The target was the calponin-homology domain of mouse Filamin-B: KIQQNTFTRWCNEHLKCVNKRIGNLQTDLSDGLRLIALLEVLSQKRMHHKYHQRPTFRQMKLENVSVALEFLDHESIKLVSIDSKAIVDGNLKLILGLVWTLILHYS

The starting binder was a nanobody, numbered sequentially along its chain: ELQLVESGGGLVQAGGSLTVSCAASGRTFSDLYMAWSRQAPGKERELVAGILPDGSTIYADTVKGRFTISRDNAKNTLYLQMNSLKPEDTAMYYCAALYVSDGGPPELRLYWGQGTQVTVSG

The predicted pose of the binder on its target:
């Protein structure tokens, strides 16, 4: 919907500086790479753990998203209702909620 | 334009309960992403709880199980019920709302209230 398009634009404004882009917010965070990139740009910090650079399997995608969510826990953003499965499986409602919390926290 | 006004803050003993409210006016309340944040003296503002337009809720780990966010669309009011209060909960509590324009260029507008003070004494 309209909220999805506007949140996508917000993410892309931040991702410009690392030459990354989200085309479809529902699906494009599933491998964790652009979510990780976004978090590093917003926070000006690096992930605490290594992650898969080419996550071809579902388990690798889950692990990448878990690295991102654990980073958010360290940023004092514990999202008890949002887990790696929700992001990898494209649960749009929970993905929009995640982006909302990033907007609120890093704005 | 959207205006947010918090109320209900005050002094409460540790272990006690308090409800703070945020009245919203100027836009359709049910379409907003809304949240409570708090800021203690000398500390950064932190997210406390959020509520999505569909009623789904998000909580900071530090308040999980003790605080409940809710909204009453008929009254255009956001609530935070705070139970089992601790001195560490002492802060200015701010209501926040996100409005997303649906015409013309896409635009995000984040609105904050002026806050209501909650003080928890031991």
């Amino acid at each position: 919907k309209i909220q999805q398009n506007t949140f996508t634009r917000w993410c892309n404004e931040h991702l410009k500086c690392v030459n990354k882009r989200i085309g479809n917010l529902q699906t494009d965070l599933s491998d964790g790479l652009r979510l990780i990139a976004l978090l590093e740009v917003l926070s000006q910090k690096r992930m605490h753990h290594k992650y898969h650079q080419r996550p071809t399997f579902r388990q690798m995608k889950l692990e990448n998203v878990s690295v991102a969510l654990e980073f958010l826990d360290h940023e004092s953003i514990k999202l008890v209702s949002i887990d790696s499965k929700a992001i990898v499986d494209g649960n749009l409602k929970l993905i929009l909620g995640l982006v909302w919390t990033l907007i609120l926290h890093y704005s | 334009e959207l205006q947010l006004v918090e109320s209900g803050g005050g002094l409460v003993q540790a272990g006690g309960s308090l409800t703070v409210s945020c009245a919203a006016s100027g836009r359709t309340f049910s379409d907003l992403y809304m949240a409570w944040s708090r800021q203690a003296p000398g500390k950064e503002r932190e997210l406390v709880a959020g509520i999505l337009p569909d009623g789904s809720t998000i909580y900071a780990d530090t308040v999980k199980g003790r605080f409940t966010i809710s909204r009453d669309n008929a009254k255009n009011t956001l609530y935070l019920q705070m139970n089992s209060l601790k001195p560490e909960d002492t802060a200015m509590y701010y209501c926040a709302a996100l409005y997303v324009s649906d015409g013309g260029p896409p635009e995000l507008r984040l609105y904050w209230g002026q806050g209501t003070q909650v003080t928890v004494s031991g």

All structures and binding changes were computed predictions, not measurements.

The first mutant combined Tyr33 to Pro in CDR1 with Ile58 to Phe in CDR2, and predicted binding moved upward. Pro33 gave up tyrosine's hydrogen bond to target Gln3 but still lay against Phe7 and Trp100. Where Ile58 had only grazed the target, the broader Phe58 ring covered its Leu79, Val80, Lys93 and Gly97. The binder's Met34 backbone also gained a hydrogen bond to target Trp100. Either mutation could have been responsible, and both were kept in the parent, the best design so far.

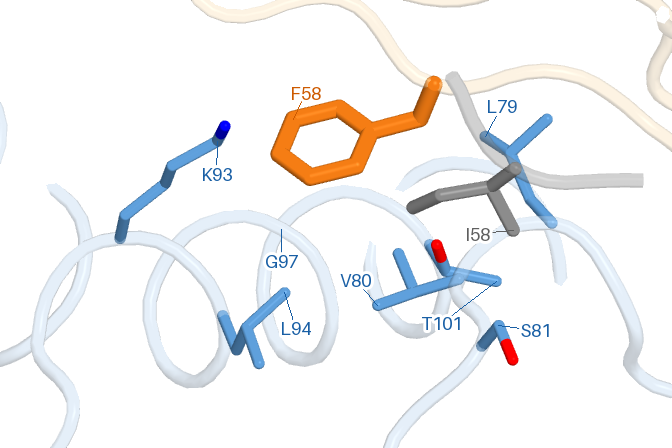
Ile58 to Phe, old side chain gray and new orange, with target residues including Leu79, Val80 and Lys93 in blue. In every panel, a dashed line is a polar contact in that particular model; the description keeps to bonds found in a majority of the models.

Under Ala35 to Ile in CDR1, predicted affinity went down sharply. The alanine methyl had nestled against target Trp100 and Leu104, whereas the mutant could not be placed reliably on the target. A branched side chain probably needed more room than was available, and the parent stayed.

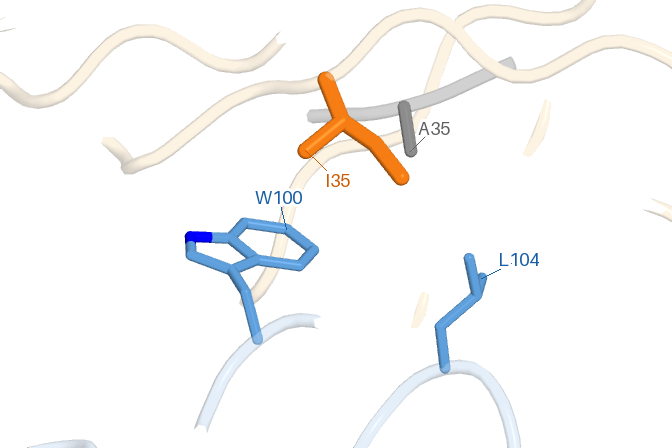
Ala35 to Ile beside target Trp100 and Leu104.

With Leu52 to Met, Phe58 to Val and Tyr59 to Ile, all in CDR2, the modelled interaction suffered badly. Met52 kept target Phe7 and Trp100 but lost Gln3 and Leu96, and Val58 retained only target Gly97. Position 59 remained peripheral, so reduced nonpolar coverage at the other two seemed the likelier cause.

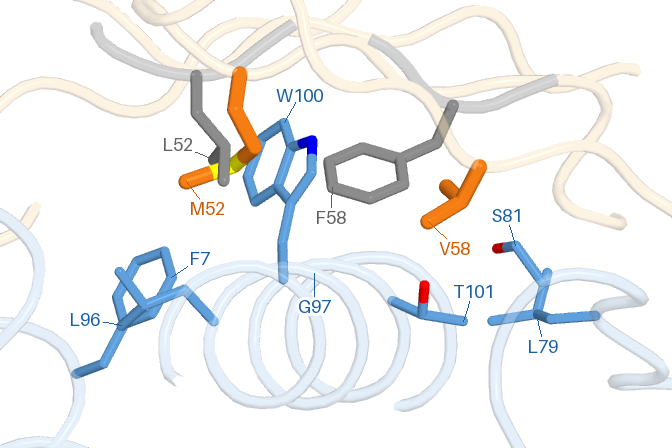
Leu52 to Met and Phe58 to Val near target Phe7, Leu79, Gly97 and Trp100.

After Leu52 to Gln and, in CDR3, Glu107 to Arg, the binder was predicted to hold on more loosely than the parent. Leucine had fitted against target Phe7, Leu96 and Trp100, a hydrophobic patch presumably ill suited to glutamine's amide, which only skimmed the surface. Neither residue at 107 made a lasting contact.

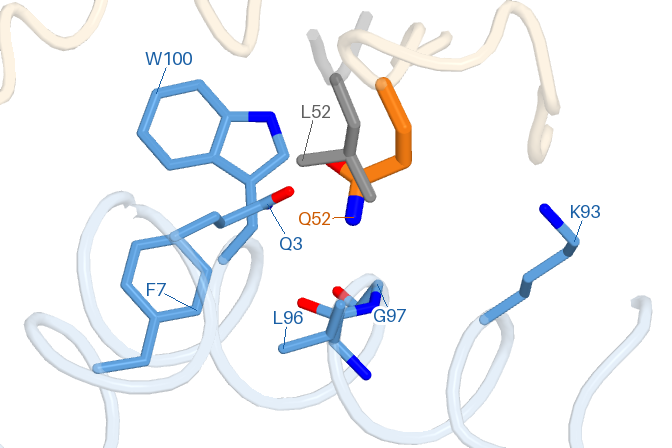
Leu52 to Gln near target Phe7, Leu96 and Trp100.

After Ala35 to Val and, in CDR3, Leu98 to Ile, computed affinity was much lower. Leu98 had rested on target Phe7, Trp100 and Ile103, and Ala35 on Trp100 and Leu104, but no dependable complex emerged for this mutant. The resemblance to Ala35 to Ile suggested crowding at 35 again, although the altered branching at 98 may also have mattered.

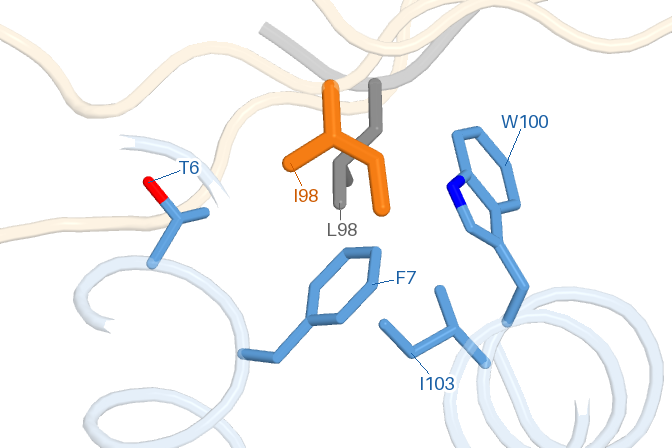
Leu98 to Ile near target Phe7, Trp100 and Ile103.

The mutant carrying Pro33 to Gly and, in CDR3, Pro106 to Asn showed essentially no change in predicted affinity. Glycine lost most of proline's contact with target Phe7 and Trp100, Asn106 lost a faint touch on target Arg9, and the binder's Met34 hydrogen bond disappeared. A salt bridge from binder Asp54 to target Lys93 may have compensated. The parent was retained.

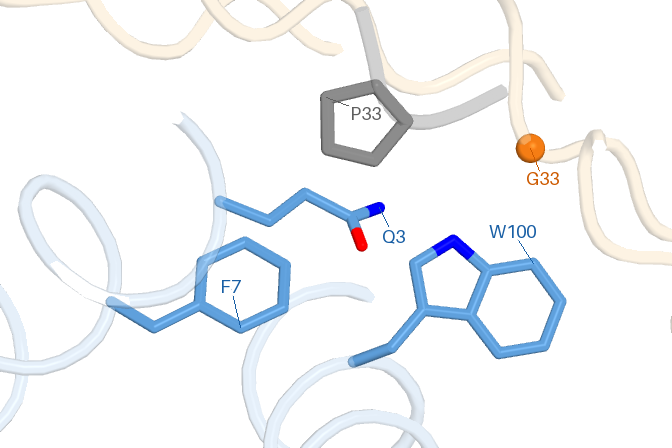
Pro33 to Gly near target Gln3, Phe7 and Trp100.

Pro33 to Trp, Gly50 to Trp in CDR2 and Leu52 to Tyr together sent predicted binding steeply downward. Both tryptophans reached target Trp100, and Tyr52 left leucine's hydrophobic patch to hydrogen-bond with the target backbone at Lys93 and Gly97. The binder shifted, losing its Met34 hydrogen bond and the contact between its Ala35 and target Leu104. The bulky rings apparently made new contacts at the expense of the existing fit.

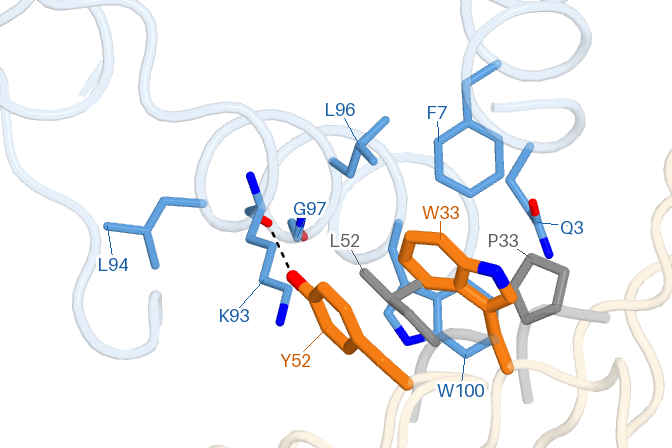
Leu52 to Tyr and Pro33 to Trp near target Phe7, Lys93, Gly97 and Trp100.

Under Leu108 to Phe in CDR3, modelled affinity went up. Leucine had touched target Thr6 and Trp10, and phenylalanine kept both while adding Arg9. An aromatic ring can lie against both a tryptophan and the flat, charged end of an arginine, which plausibly explained the gain even though binder Phe58 slipped off target Leu79. This mutant became the parent.

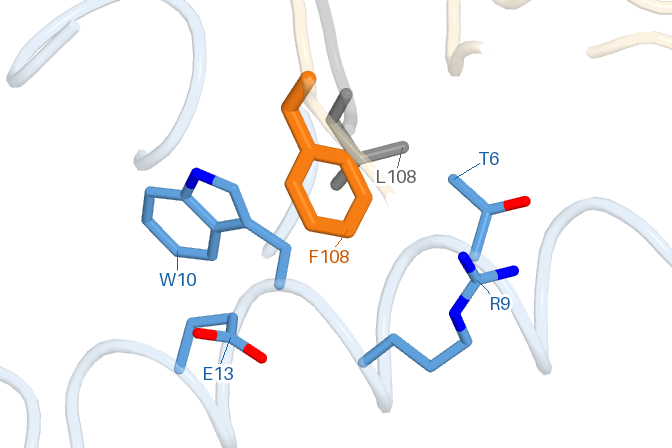
Leu108 to Phe beside target Thr6, Arg9 and Trp10.

With Gly50 to Ile, Ser56 to Asp and Tyr59 to Gln, all in CDR2, the predicted interaction benefited. Glycine had hardly reached target Trp100, whereas Ile50 met Leu79, Gly97 and Trp100, seemingly filling a hydrophobic gap. Asp56 lay against target Lys93 as serine had, with a complementary charge but no salt bridge, and Gln59 stayed at the margin. Binder Phe58 also regained target Leu79 and added Leu94. Their separate effects were unknown, and all three mutations passed into the new parent.

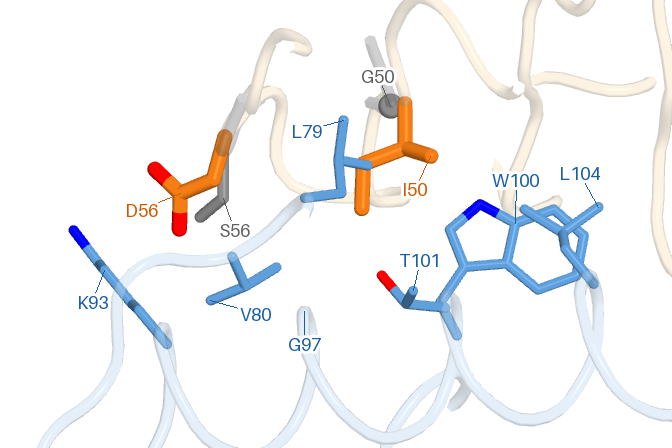
Gly50 to Ile and Ser56 to Asp near target Leu79, Lys93, Gly97 and Trp100.

After Ile50 to Trp, Pro53 to Tyr in CDR2 and Ala96 to Tyr in CDR3, the binder was expected to grip far more loosely than the parent. Trp50 traded target Leu79 for Lys93, Tyr53 added a hydrogen bond to target Thr6, and Tyr96 pressed on target Leu104, which alanine had only brushed. As in the earlier mutant containing Trp50, the binder moved and its Met34 hydrogen bond broke, suggesting too much bulk.

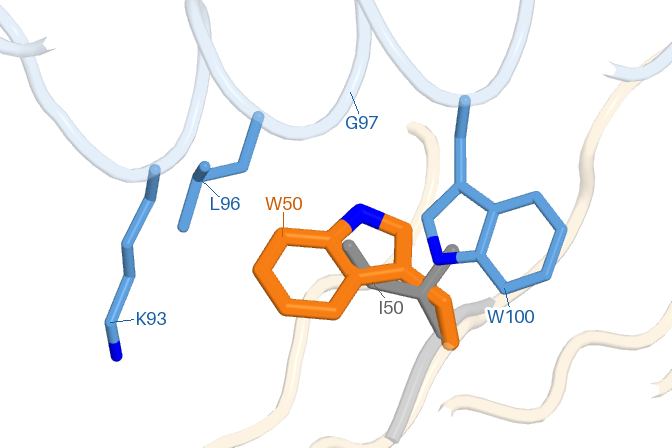
Ile50 to Trp near target Lys93, Gly97 and Trp100, with the old binder laid onto the new pose.

After Ile50 to Met, Asp56 to Phe and Phe108 to Lys, predicted affinity was lower. Met50 gave up target Leu79 while reaching Thr101 and Leu104, and Phe56 stayed against target Lys93. Lys108 lost the ring's contacts with target Arg9 and Trp10, perhaps because the arginine repelled its positive charge. Any of the three could have contributed.

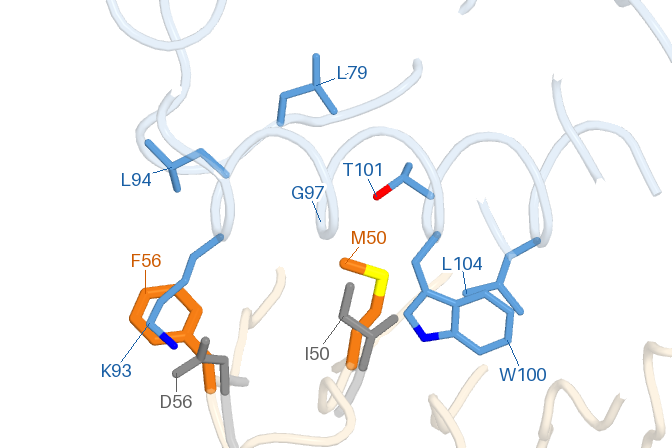
Ile50 to Met and Asp56 to Phe near target Leu79, Lys93, Trp100 and Leu104.

The mutant with Leu52 to Thr and Phe58 to Tyr showed a loss in computed affinity. Threonine, shorter and more polar, no longer reached target Phe7, Leu96, Gly97 or Trp100. Tyr58 hydrogen-bonded to the backbone of target Lys93 but let go of Leu79 and Gly97. The new bond apparently did not repay the lost packing.

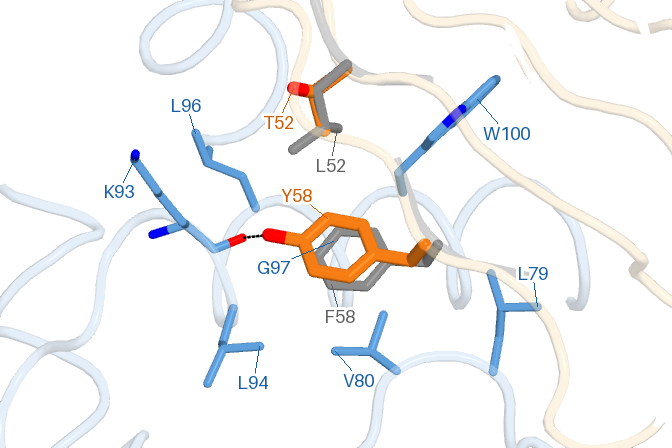
Phe58 to Tyr and Leu52 to Thr near target Leu79, Lys93, Leu96 and Trp100.

Pro33 to Leu and Met34 to Asp, both in CDR1, moved predicted binding far downward. Leu33 kept target Phe7 and Trp100 and added Gln3, but Asp34 lacked the backbone hydrogen bond, and binder Leu52 came away from target Phe7, Gly97 and Trp100. Residue 34 usually points into a nanobody's core, so a charge there may have distorted the loop, while the larger residue at 33 may have displaced Leu52.

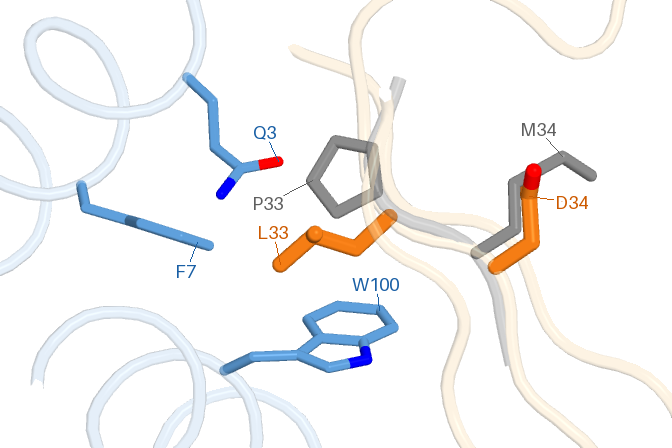
Pro33 to Leu and Met34 to Asp near target Gln3, Phe7 and Trp100.

Under Pro33 to Phe, with Val100 to Tyr and Ser101 to Glu in CDR3, modelled affinity fell a long way. Phe33 added target Gln3, Tyr100 kept valine's contact with target Thr6 and hydrogen-bonded to Arg9, and Glu101 stayed clear of the target. Binder Leu52 again lost target Phe7 and Gly97, hinting at competition with a large residue at 33, though the contacts did not fully explain so large a drop.

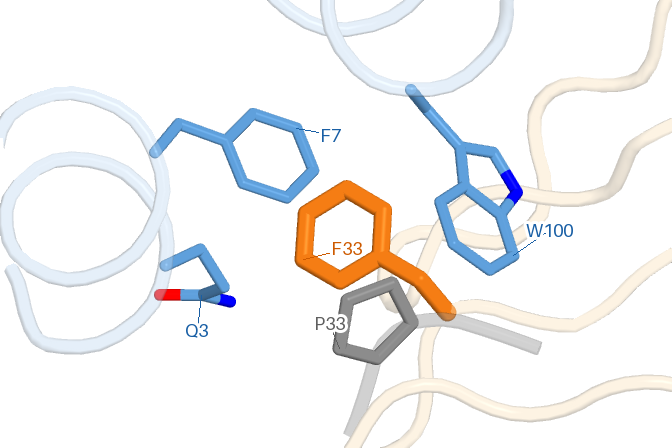
Pro33 to Phe near target Gln3, Phe7 and Trp100.

With Asp54 to Tyr in CDR2, Phe58 to Ser and Ser101 to Tyr, the computed interaction suffered. Tyr54 hydrogen-bonded to the target backbone at Lys1 and Ile2, while Tyr101 found no stable partner. Of the broad patch beneath Phe58, the small serine kept only target Val80, a loss that probably outweighed the new bonds.

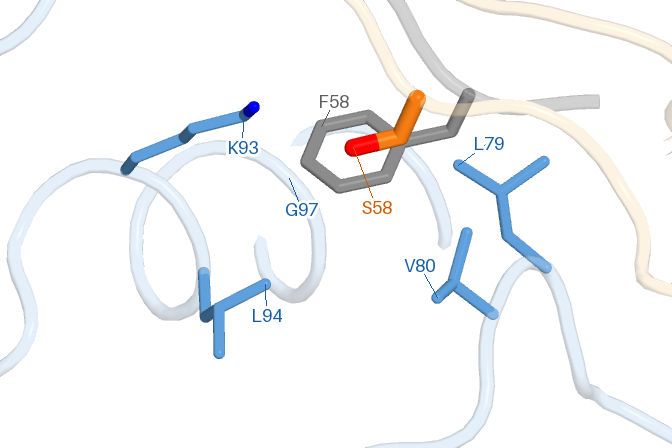
Phe58 to Ser near target Leu79, Val80, Lys93 and Leu94.

After Leu52 to Phe and Asp54 to Arg, the binder was predicted to hold on much more loosely than the parent. Phe52 kept target Phe7 and Leu96 and added Gln3, but lost Gly97 and Trp100, suggesting that shape mattered here as well as hydrophobicity. Arg54, like aspartate, scarcely met the target, though it brought a positive charge near target Lys1.

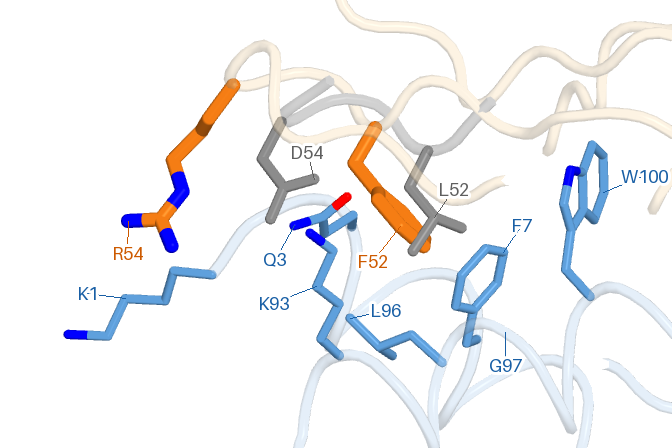
Leu52 to Phe and Asp54 to Arg near target Lys1, Phe7, Leu96 and Trp100.

After Phe58 to Ile and Phe108 to Leu, both returns to starting residues, predicted affinity was far lower. Ile58 lost target Leu94 and Gly97, and Leu108 exchanged target Arg9 for Thr6. Binder Leu52 also lost most of its packing. The result agreed with the earlier gains in mutants that introduced these rings, without separating their shares.

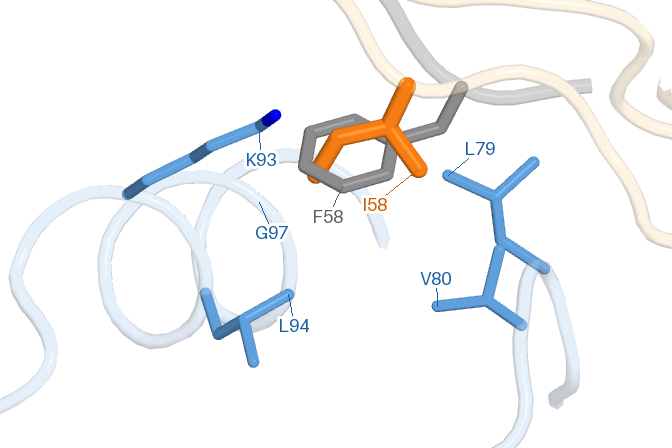
Phe58 to Ile near target Leu79, Val80, Leu94 and Gly97.

The best design carried Tyr33 to Pro, Gly50 to Ile, Ser56 to Asp, Ile58 to Phe, Tyr59 to Gln and Leu108 to Phe. It had a confidently modelled interface and was predicted to bind far better than the starting nanobody: ELQLVESGGGLVQAGGSLTVSCAASGRTFSDLPMAWSRQAPGKERELVAIILPDGDTFQADTVKGRFTISRDNAKNTLYLQMNSLKPEDTAMYYCAALYVSDGGPPEFRLYWGQGTQVTVSG

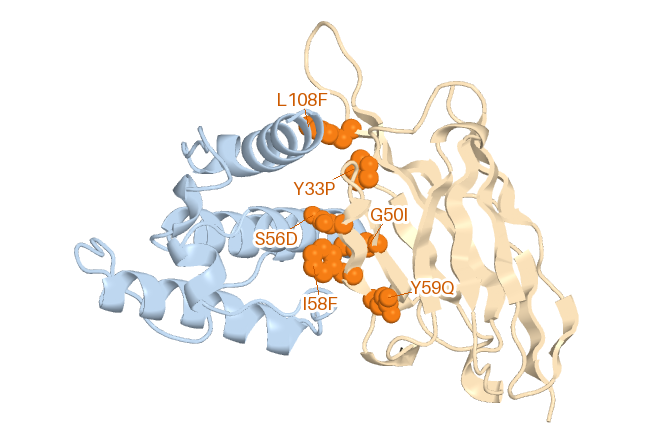
The final complex, target pale blue and binder pale orange, with side chains that differ from the start as orange spheres.

Overall, the predictions favored a close nonpolar fit around target Trp100, supplied by binder Pro33, Ile50, Leu52, Leu98 and Leu110, with a backbone hydrogen bond from Met34. They preferred a compact residue at binder position 33, alanine at 35, a medium aliphatic chain at 50 and leucine at 52, where every mutant with a replacement fared worse, though always alongside other mutations. On the flanks they favored two phenylalanines: one at 58, spanning target Leu79, Val80, Lys93, Leu94 and Gly97, and one at 108, against target Arg9 and Trp10. They disfavored branching at 35, and mutants with large rings at 33, 50 or 52, charges at 34 or 108, or smaller side chains at 58. New hydrogen bonds did not rescue mutants that had disturbed this hydrophobic packing.